Researcher: A tryptophan on a strand, near several arginines and lysines, marks this site on a bacterial PilZ domain-containing protein.

The target sequence: MTSPKEGKPRIGIVNIERRKYPRFSIDLPIEYHRVQSTVIHTGRALNASEGGLLIYLPEKMEMGQQLSLRLFFHSGSSMNTIEMTGEVMWIDIHLDMNWGDYRTGLKLIDISPEDLERLKDFLLSLTN

The starting nanobody: EVQLVESGGGLVQAGGSLRLSCVASGITIDDDIMAWYRQPPGNERDWVATINDSSPSYADSVKGRFTVSRDNAKNTLYLQMNSLEPEDTATYYCWDQDDDIWGQGTLVTVSS

Predicted complex (target, then binder):
Amino acid sequence: MTSPKEGKPRIGIVNIERRKYPRFSIDLPIEYHRVQSTVIHTGRALNASEGGLLIYLPEKMEMGQQLSLRLFFHSGSSMNTIEMTGEVMWIDIHLDMNWGDYRTGLKLIDISPEDLERLKDFLLSLTN
Amino acid sequence: EVQLVESGGGLVQAGGSLRLSCVASGITIDDDIMAWYRQPPGNERDWVATINDSSPSYADSVKGRFTVSRDNAKNTLYLQMNSLEPEDTATYYCWDQDDDIWGQGTLVTVSS
């Protein structure tokens, strides 16, 4: 028997991991624009954590490009948005999903404290 | 303390192979998006490869020659580099996208 079942859960005391909220698979719409542009485009976020996003965009970004993003999600019956700035860290064409879109890794570089809390609450809700 | 430590660099002849390792401590990396970057002498840091839950991604300059993989039991990211060219000479860094943490780097020198 190798079960990790603990006879007494440690309520309120947790060994600290660096990252509290793991990366989750999602499928959520985004709006984005280059930070110095007013032209808004749409894409999708397929993976999220506190530190960044995996997104699919209709265009190939340049390494280091900063994007202003709005992530849309439902919490109960309410539509919610989270606004953030991300930096493009890598780009690939991902063809094995019947997509011609550019798979893009974003590092989160700016987010308001309010939106960060919304992001954390959203990610926590996925652990149910 | 969260750390990424690269190893496996060294001097190799053109056409040769090396395998780089990036050992993580203080975090588990089994779900993380992880990447390799390289910085050639006197140049900017360039993206090399990324691994996530789905298929890996590669820069055009290394496709077909490099393979990124990970071993969750060892909490280690790997970069298998084959058919090395002098242009692959660089310090190689691993990066954890989810925690925004870089390793210290390991030097690869490819001699002609």

Modeller: Every structure and binding effect here is computed, not observed. Numbering runs sequentially along each chain, and all mutations are in the binder. Its I33, W47, T50 and S57 surround that tryptophan, target W90, while its CDR3 aspartates D98 and D100 pair with target R23 and K107.

Researcher: I'm tempted to drop D53L. Would that mean missing a better binder?

Modeller: No, predicted binding is about the same. In CDR2, aspartate only grazes target S25 and N47, and leucine finds no lasting partner. Binder S54 and S55 lose hydrogen bonds to target R103, apparently at little cost.

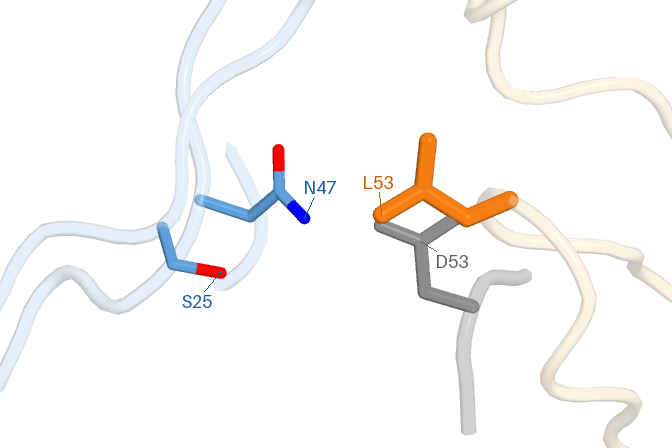
D53L near target S25 and N47, with the old side chain gray, the new orange and the target blue. Dashes in these pictures mark polar contacts in a single prediction; the description keeps to bonds found in a majority of the models.

Researcher: Is binding lost with I29D, D32S, N52S and Q97Y together?

Modeller: Yes, predicted binding falls sharply, with no reliable placement. CDR3's Q97 hydrogen-bonds to target W90 and the backbone of L53 and L106, which bulky tyrosine may disrupt. The other positions contribute little contact, but blame can't be assigned.

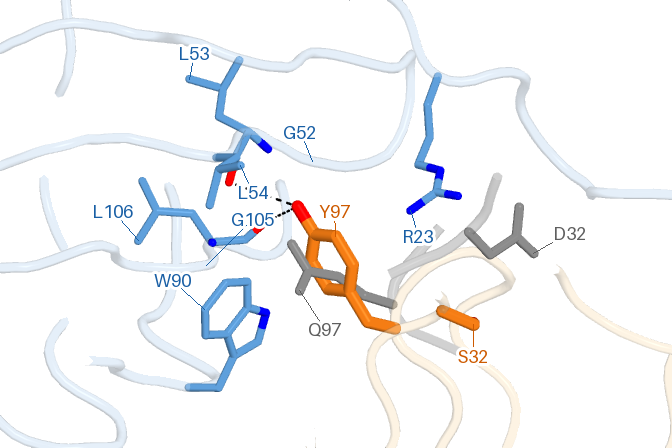
Q97Y and D32S with target R23, L53, W90 and L106.

Researcher: Is the candidate with S54A, P56E, S57R and D100T a gain or a loss?

Modeller: Seemingly a large loss, with no dependable pose predicted. It replaces serines that hydrogen-bond to target R103 and removes the charge facing target K107. Either could matter.

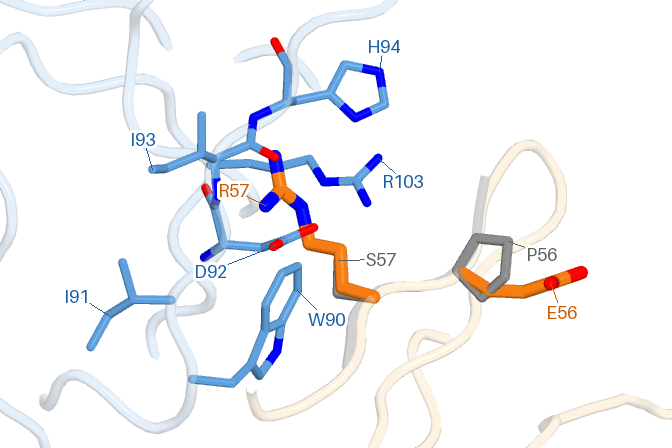
S57R and P56E laid onto the parent pose, near target W90, D92 and R103.

Researcher: Give a verdict on T50S: tighter, looser or the same?

Modeller: Much looser in the prediction, with no settled pose. This CDR2 threonine rests against target W90. Serine lacks only its methyl group, suggesting that this small nonpolar contact matters.

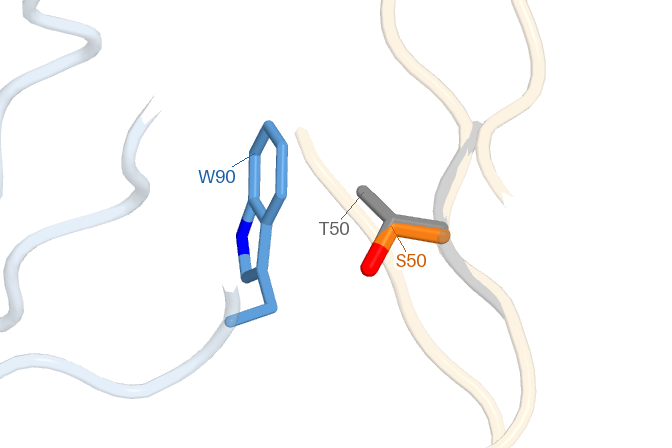
T50S laid onto the parent pose beside target W90.

Researcher: What does D99E do to the strength of the complex?

Modeller: Nothing notable is predicted. The CDR3 aspartate brushes target R18 and R19, and glutamate merely skims R19, K20 and Y21. Neither acid forms a salt bridge.

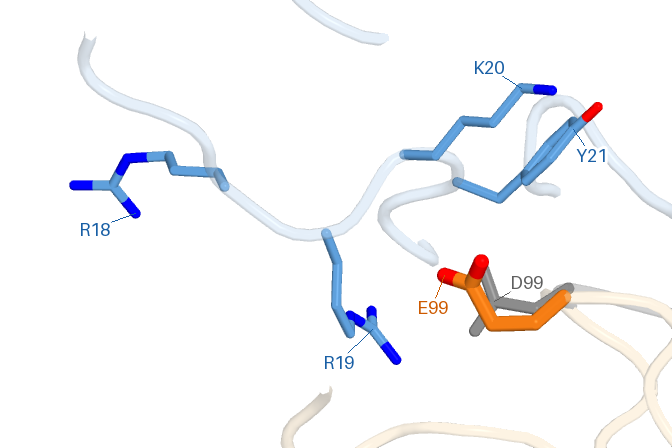
D99E beside target R18, R19, K20 and Y21.

Researcher: Would dropping D99Y mean missing a better binder?

Modeller: Yes, keep it; it's predicted to bind better. Tyrosine lies against target R19 and K20, whose long hydrocarbon stems may suit a ring, and makes a backbone hydrogen bond to N15. The pose shifts, adding a salt bridge from binder D60 to target K60 but losing S57's hydrogen bond to target D92. This becomes the parent sequence.

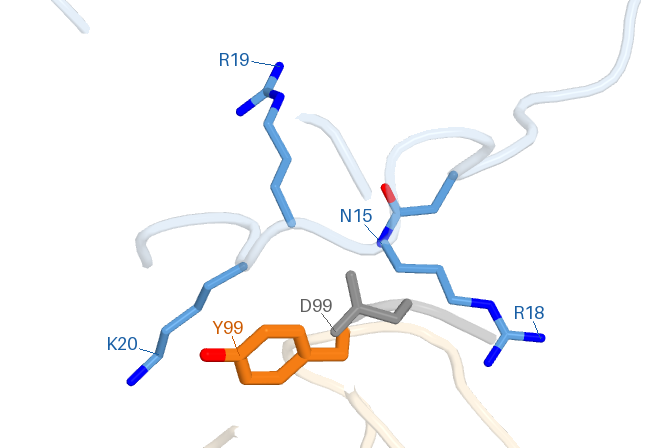
D99Y with target N15, R18, R19 and K20.

Researcher: Is binding lost with D31T, I33P, T50D and Y99F?

Modeller: Yes, predicted binding drops steeply, and the placement is uncertain. I33 and T50 both touch target W90, where proline could distort CDR1 and aspartate could bury a charge. Phenylalanine's own effect can't be separated out.

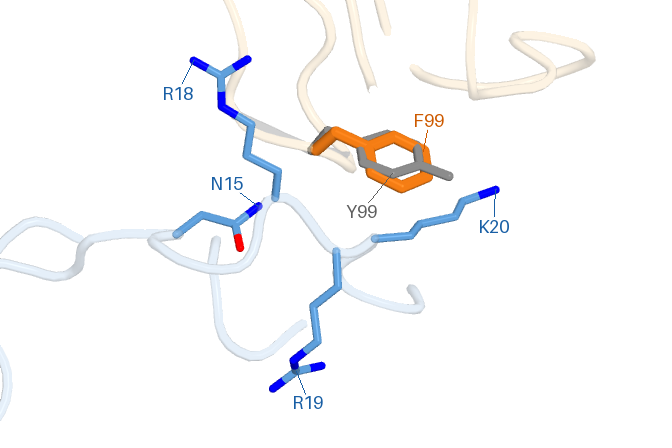
Y99F laid onto the parent pose, near target N15, R19 and K20.

Researcher: Would you call S57I a gain or a loss?

Modeller: Seemingly a wash in the prediction. Serine touches target D92, and isoleucine also reaches W90, but the extra contact brings no clear benefit. The parent sequence keeps serine.

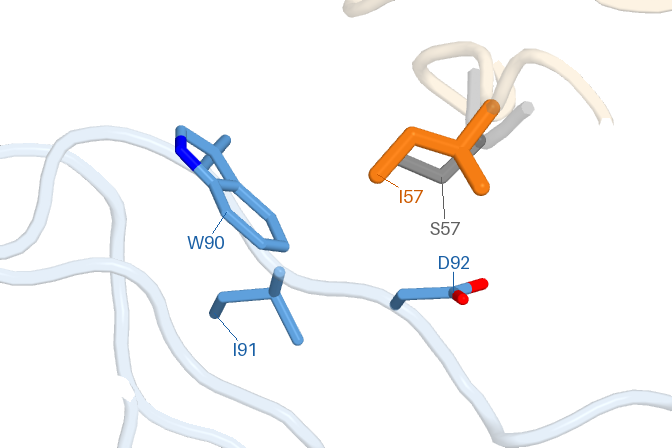
S57I beside target W90, I91 and D92.

Researcher: Your verdict on N52S, S55N, Q97Y and Y99D together?

Modeller: Far looser, as modelled, without a trustworthy pose. Besides changing lightly engaged CDR2 residues, it replaces the glutamine bonded to target W90 and removes the ring against R19 and K20. Q97Y again appears only alongside other mutations, so its role stays unclear.

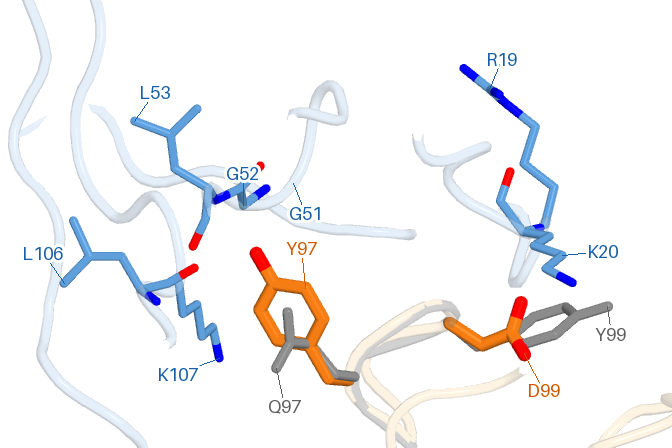
Q97Y and Y99D laid onto the parent pose, near target R19, K20, L53 and L106.

Researcher: What does N52L do to the complex?

Modeller: It's predicted to weaken it. Asparagine grazes target W90 and R103, whereas leucine settles against L54. Despite some gains elsewhere, framework residues Y37 and W102 lose their packing with target M89, and Y99 loses its bond to target N15. Those losses may outweigh the gains.

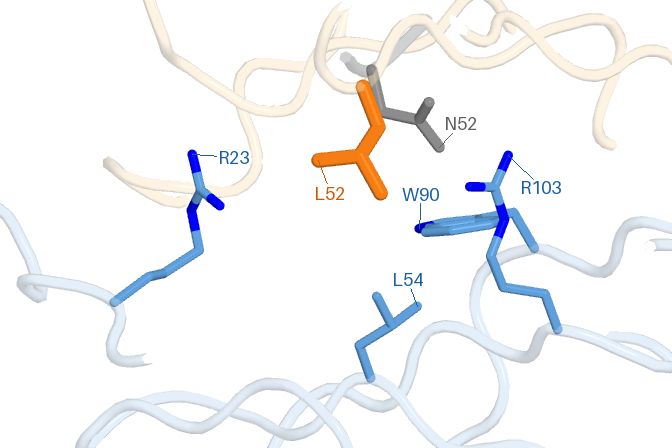
N52L among target R23, L54, W90 and R103.

Researcher: If I drop T28D, am I missing a better binder?

Modeller: No, it's expected to bind about the same. Neither side chain at this CDR1 position holds a contact with the target.

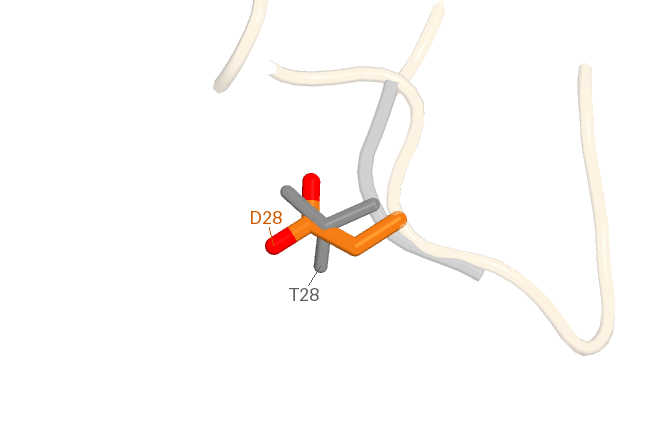
T28D, with no target residue close enough to draw.

Researcher: Is binding lost with D100E?

Modeller: Yes, a large decline is predicted. Glutamate keeps the charge but gives up the salt bridge to target K107 and touches Y21 instead. Binder W102 also loses contact with target M89. Side-chain length seems critical here.

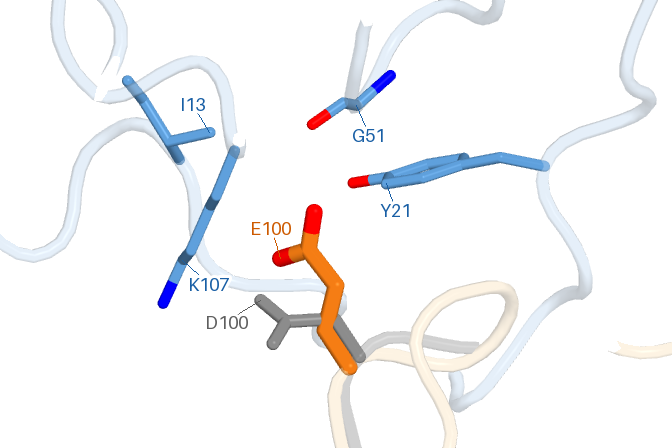
D100E with target Y21 and K107.

Researcher: Is Y99R a gain or a loss?

Modeller: Seemingly a heavy loss in predicted binding. Arginine leaves target R19 and K20, perhaps repelled by their charge, and only brushes E17. The pose shifts, and binder D98 loses its backbone bond with target Y21, while binder D60 loses its salt bridge.

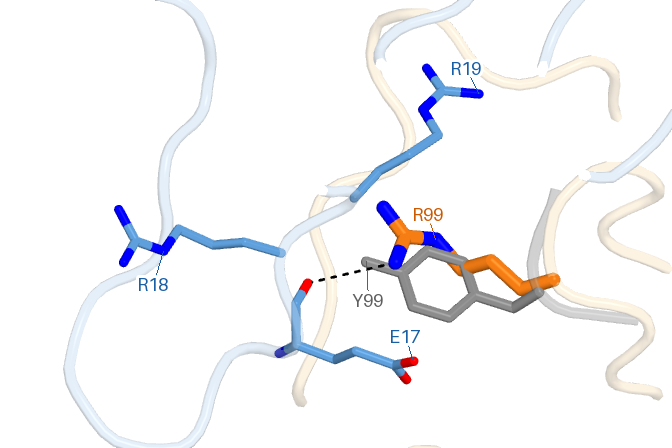
Y99R near target E17, R18 and R19, with the old binder laid onto the new pose.

Researcher: And the verdict on T50Q, P56F, S57T and D98R?

Modeller: Much looser by prediction, with no convincing placement. D98R puts a positive charge where aspartate pairs with target R23, and T50Q alters the contact with W90. Both are plausible causes, but neither is isolated.

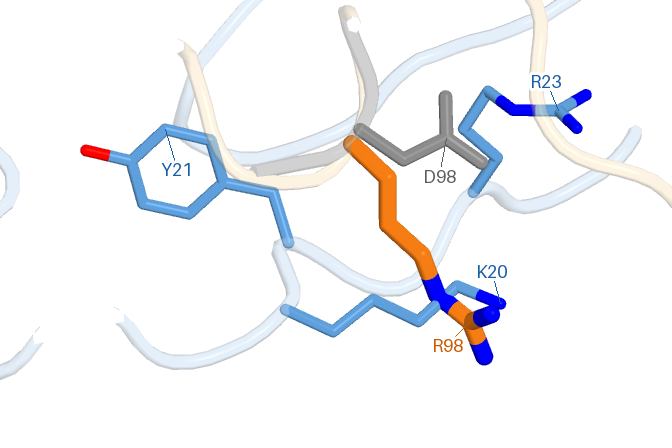
D98R laid onto the parent pose, near target K20, Y21 and R23.

Researcher: What does D100F do to the complex?

Modeller: It greatly weakens the modelled complex, leaving the pose unresolved. Phenylalanine can't form the salt bridge to target K107. Like glutamate, it suggests this spot needs a short acid.

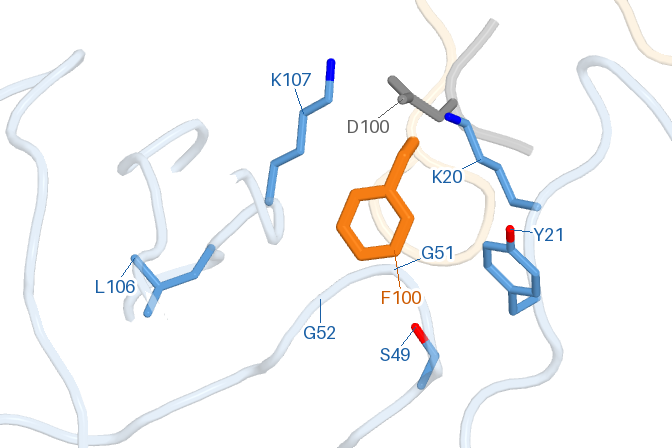
D100F with target K20, Y21 and K107.

Researcher: I'm tempted to drop the candidate with G26Y, N52L, S54D and S57I. Would I miss a better binder?

Modeller: Yes, keep it; predicted binding improves, making this the parent sequence. The pose shifts and I57 touches target W90 and D92. L52 only skims target W90 and R103, while Y26 and D54 have no steady partners. On their own, N52L is unfavorable and S57I neutral, so no single mutation earns the credit, and the contacts don't explain the gain.

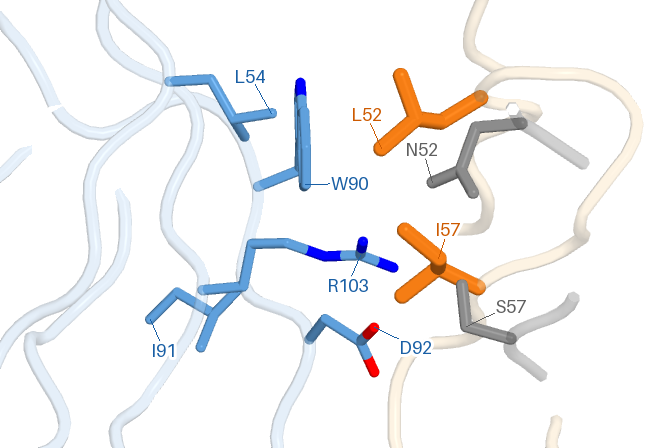
S57I and N52L with target L54, W90, D92 and R103.

Researcher: Is binding lost with D98E?

Modeller: Yes, predicted binding declines sharply. Glutamate still touches target K20 and pairs with R23, but the pose shifts and the backbone hydrogen bond with Y21 disappears. A new salt bridge from binder D53 to target R23 doesn't compensate. The longer side chain probably displaces the loop.

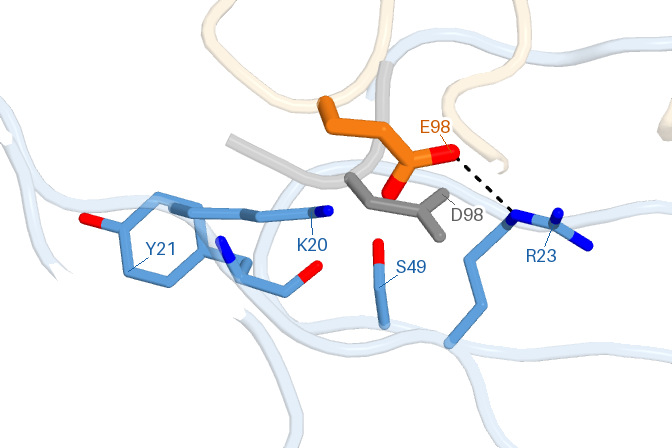
D98E with target K20, Y21 and R23.

Researcher: Which design is best overall?

Modeller: The one carrying D99Y plus G26Y, N52L, S54D and S57I. It's predicted to bind far better than the start, with a confidently modelled interface.

Its sequence: EVQLVESGGGLVQAGGSLRLSCVASYITIDDDIMAWYRQPPGNERDWVATILDDSPIYADSVKGRFTVSRDNAKNTLYLQMNSLEPEDTATYYCWDQDYDIWGQGTLVTVSS

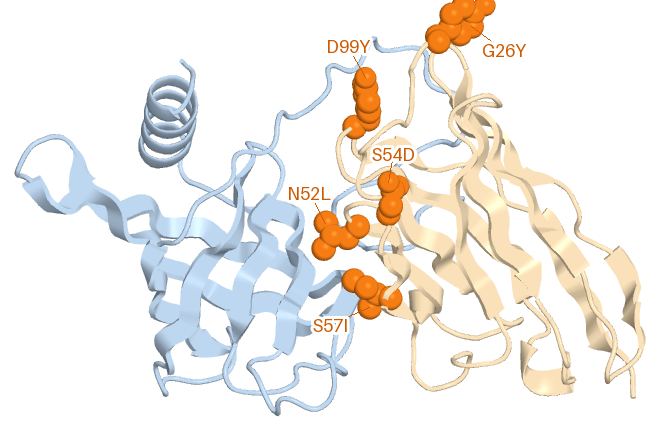
The final complex, with the target pale blue, the binder pale orange and side chains that differ from the start as orange spheres.

Researcher: So what does this target want from a binder?

Modeller: The predictions favor close nonpolar cover for target W90, supplied by binder I33, W47, T50 and I57, with a hydrogen bond from Q97. Next to it, target M89 takes the aromatic rings of binder Y37, W95 and W102. In CDR3, they favor aspartates at 98 and 100, facing target R23 and K107, with a tyrosine between them against target R18, R19 and K20.

They disfavor lengthening either aspartate, putting phenylalanine at 100 or arginine at 99, and trimming T50 to serine. Leucine at 52 is favored only together with its accompanying mutations.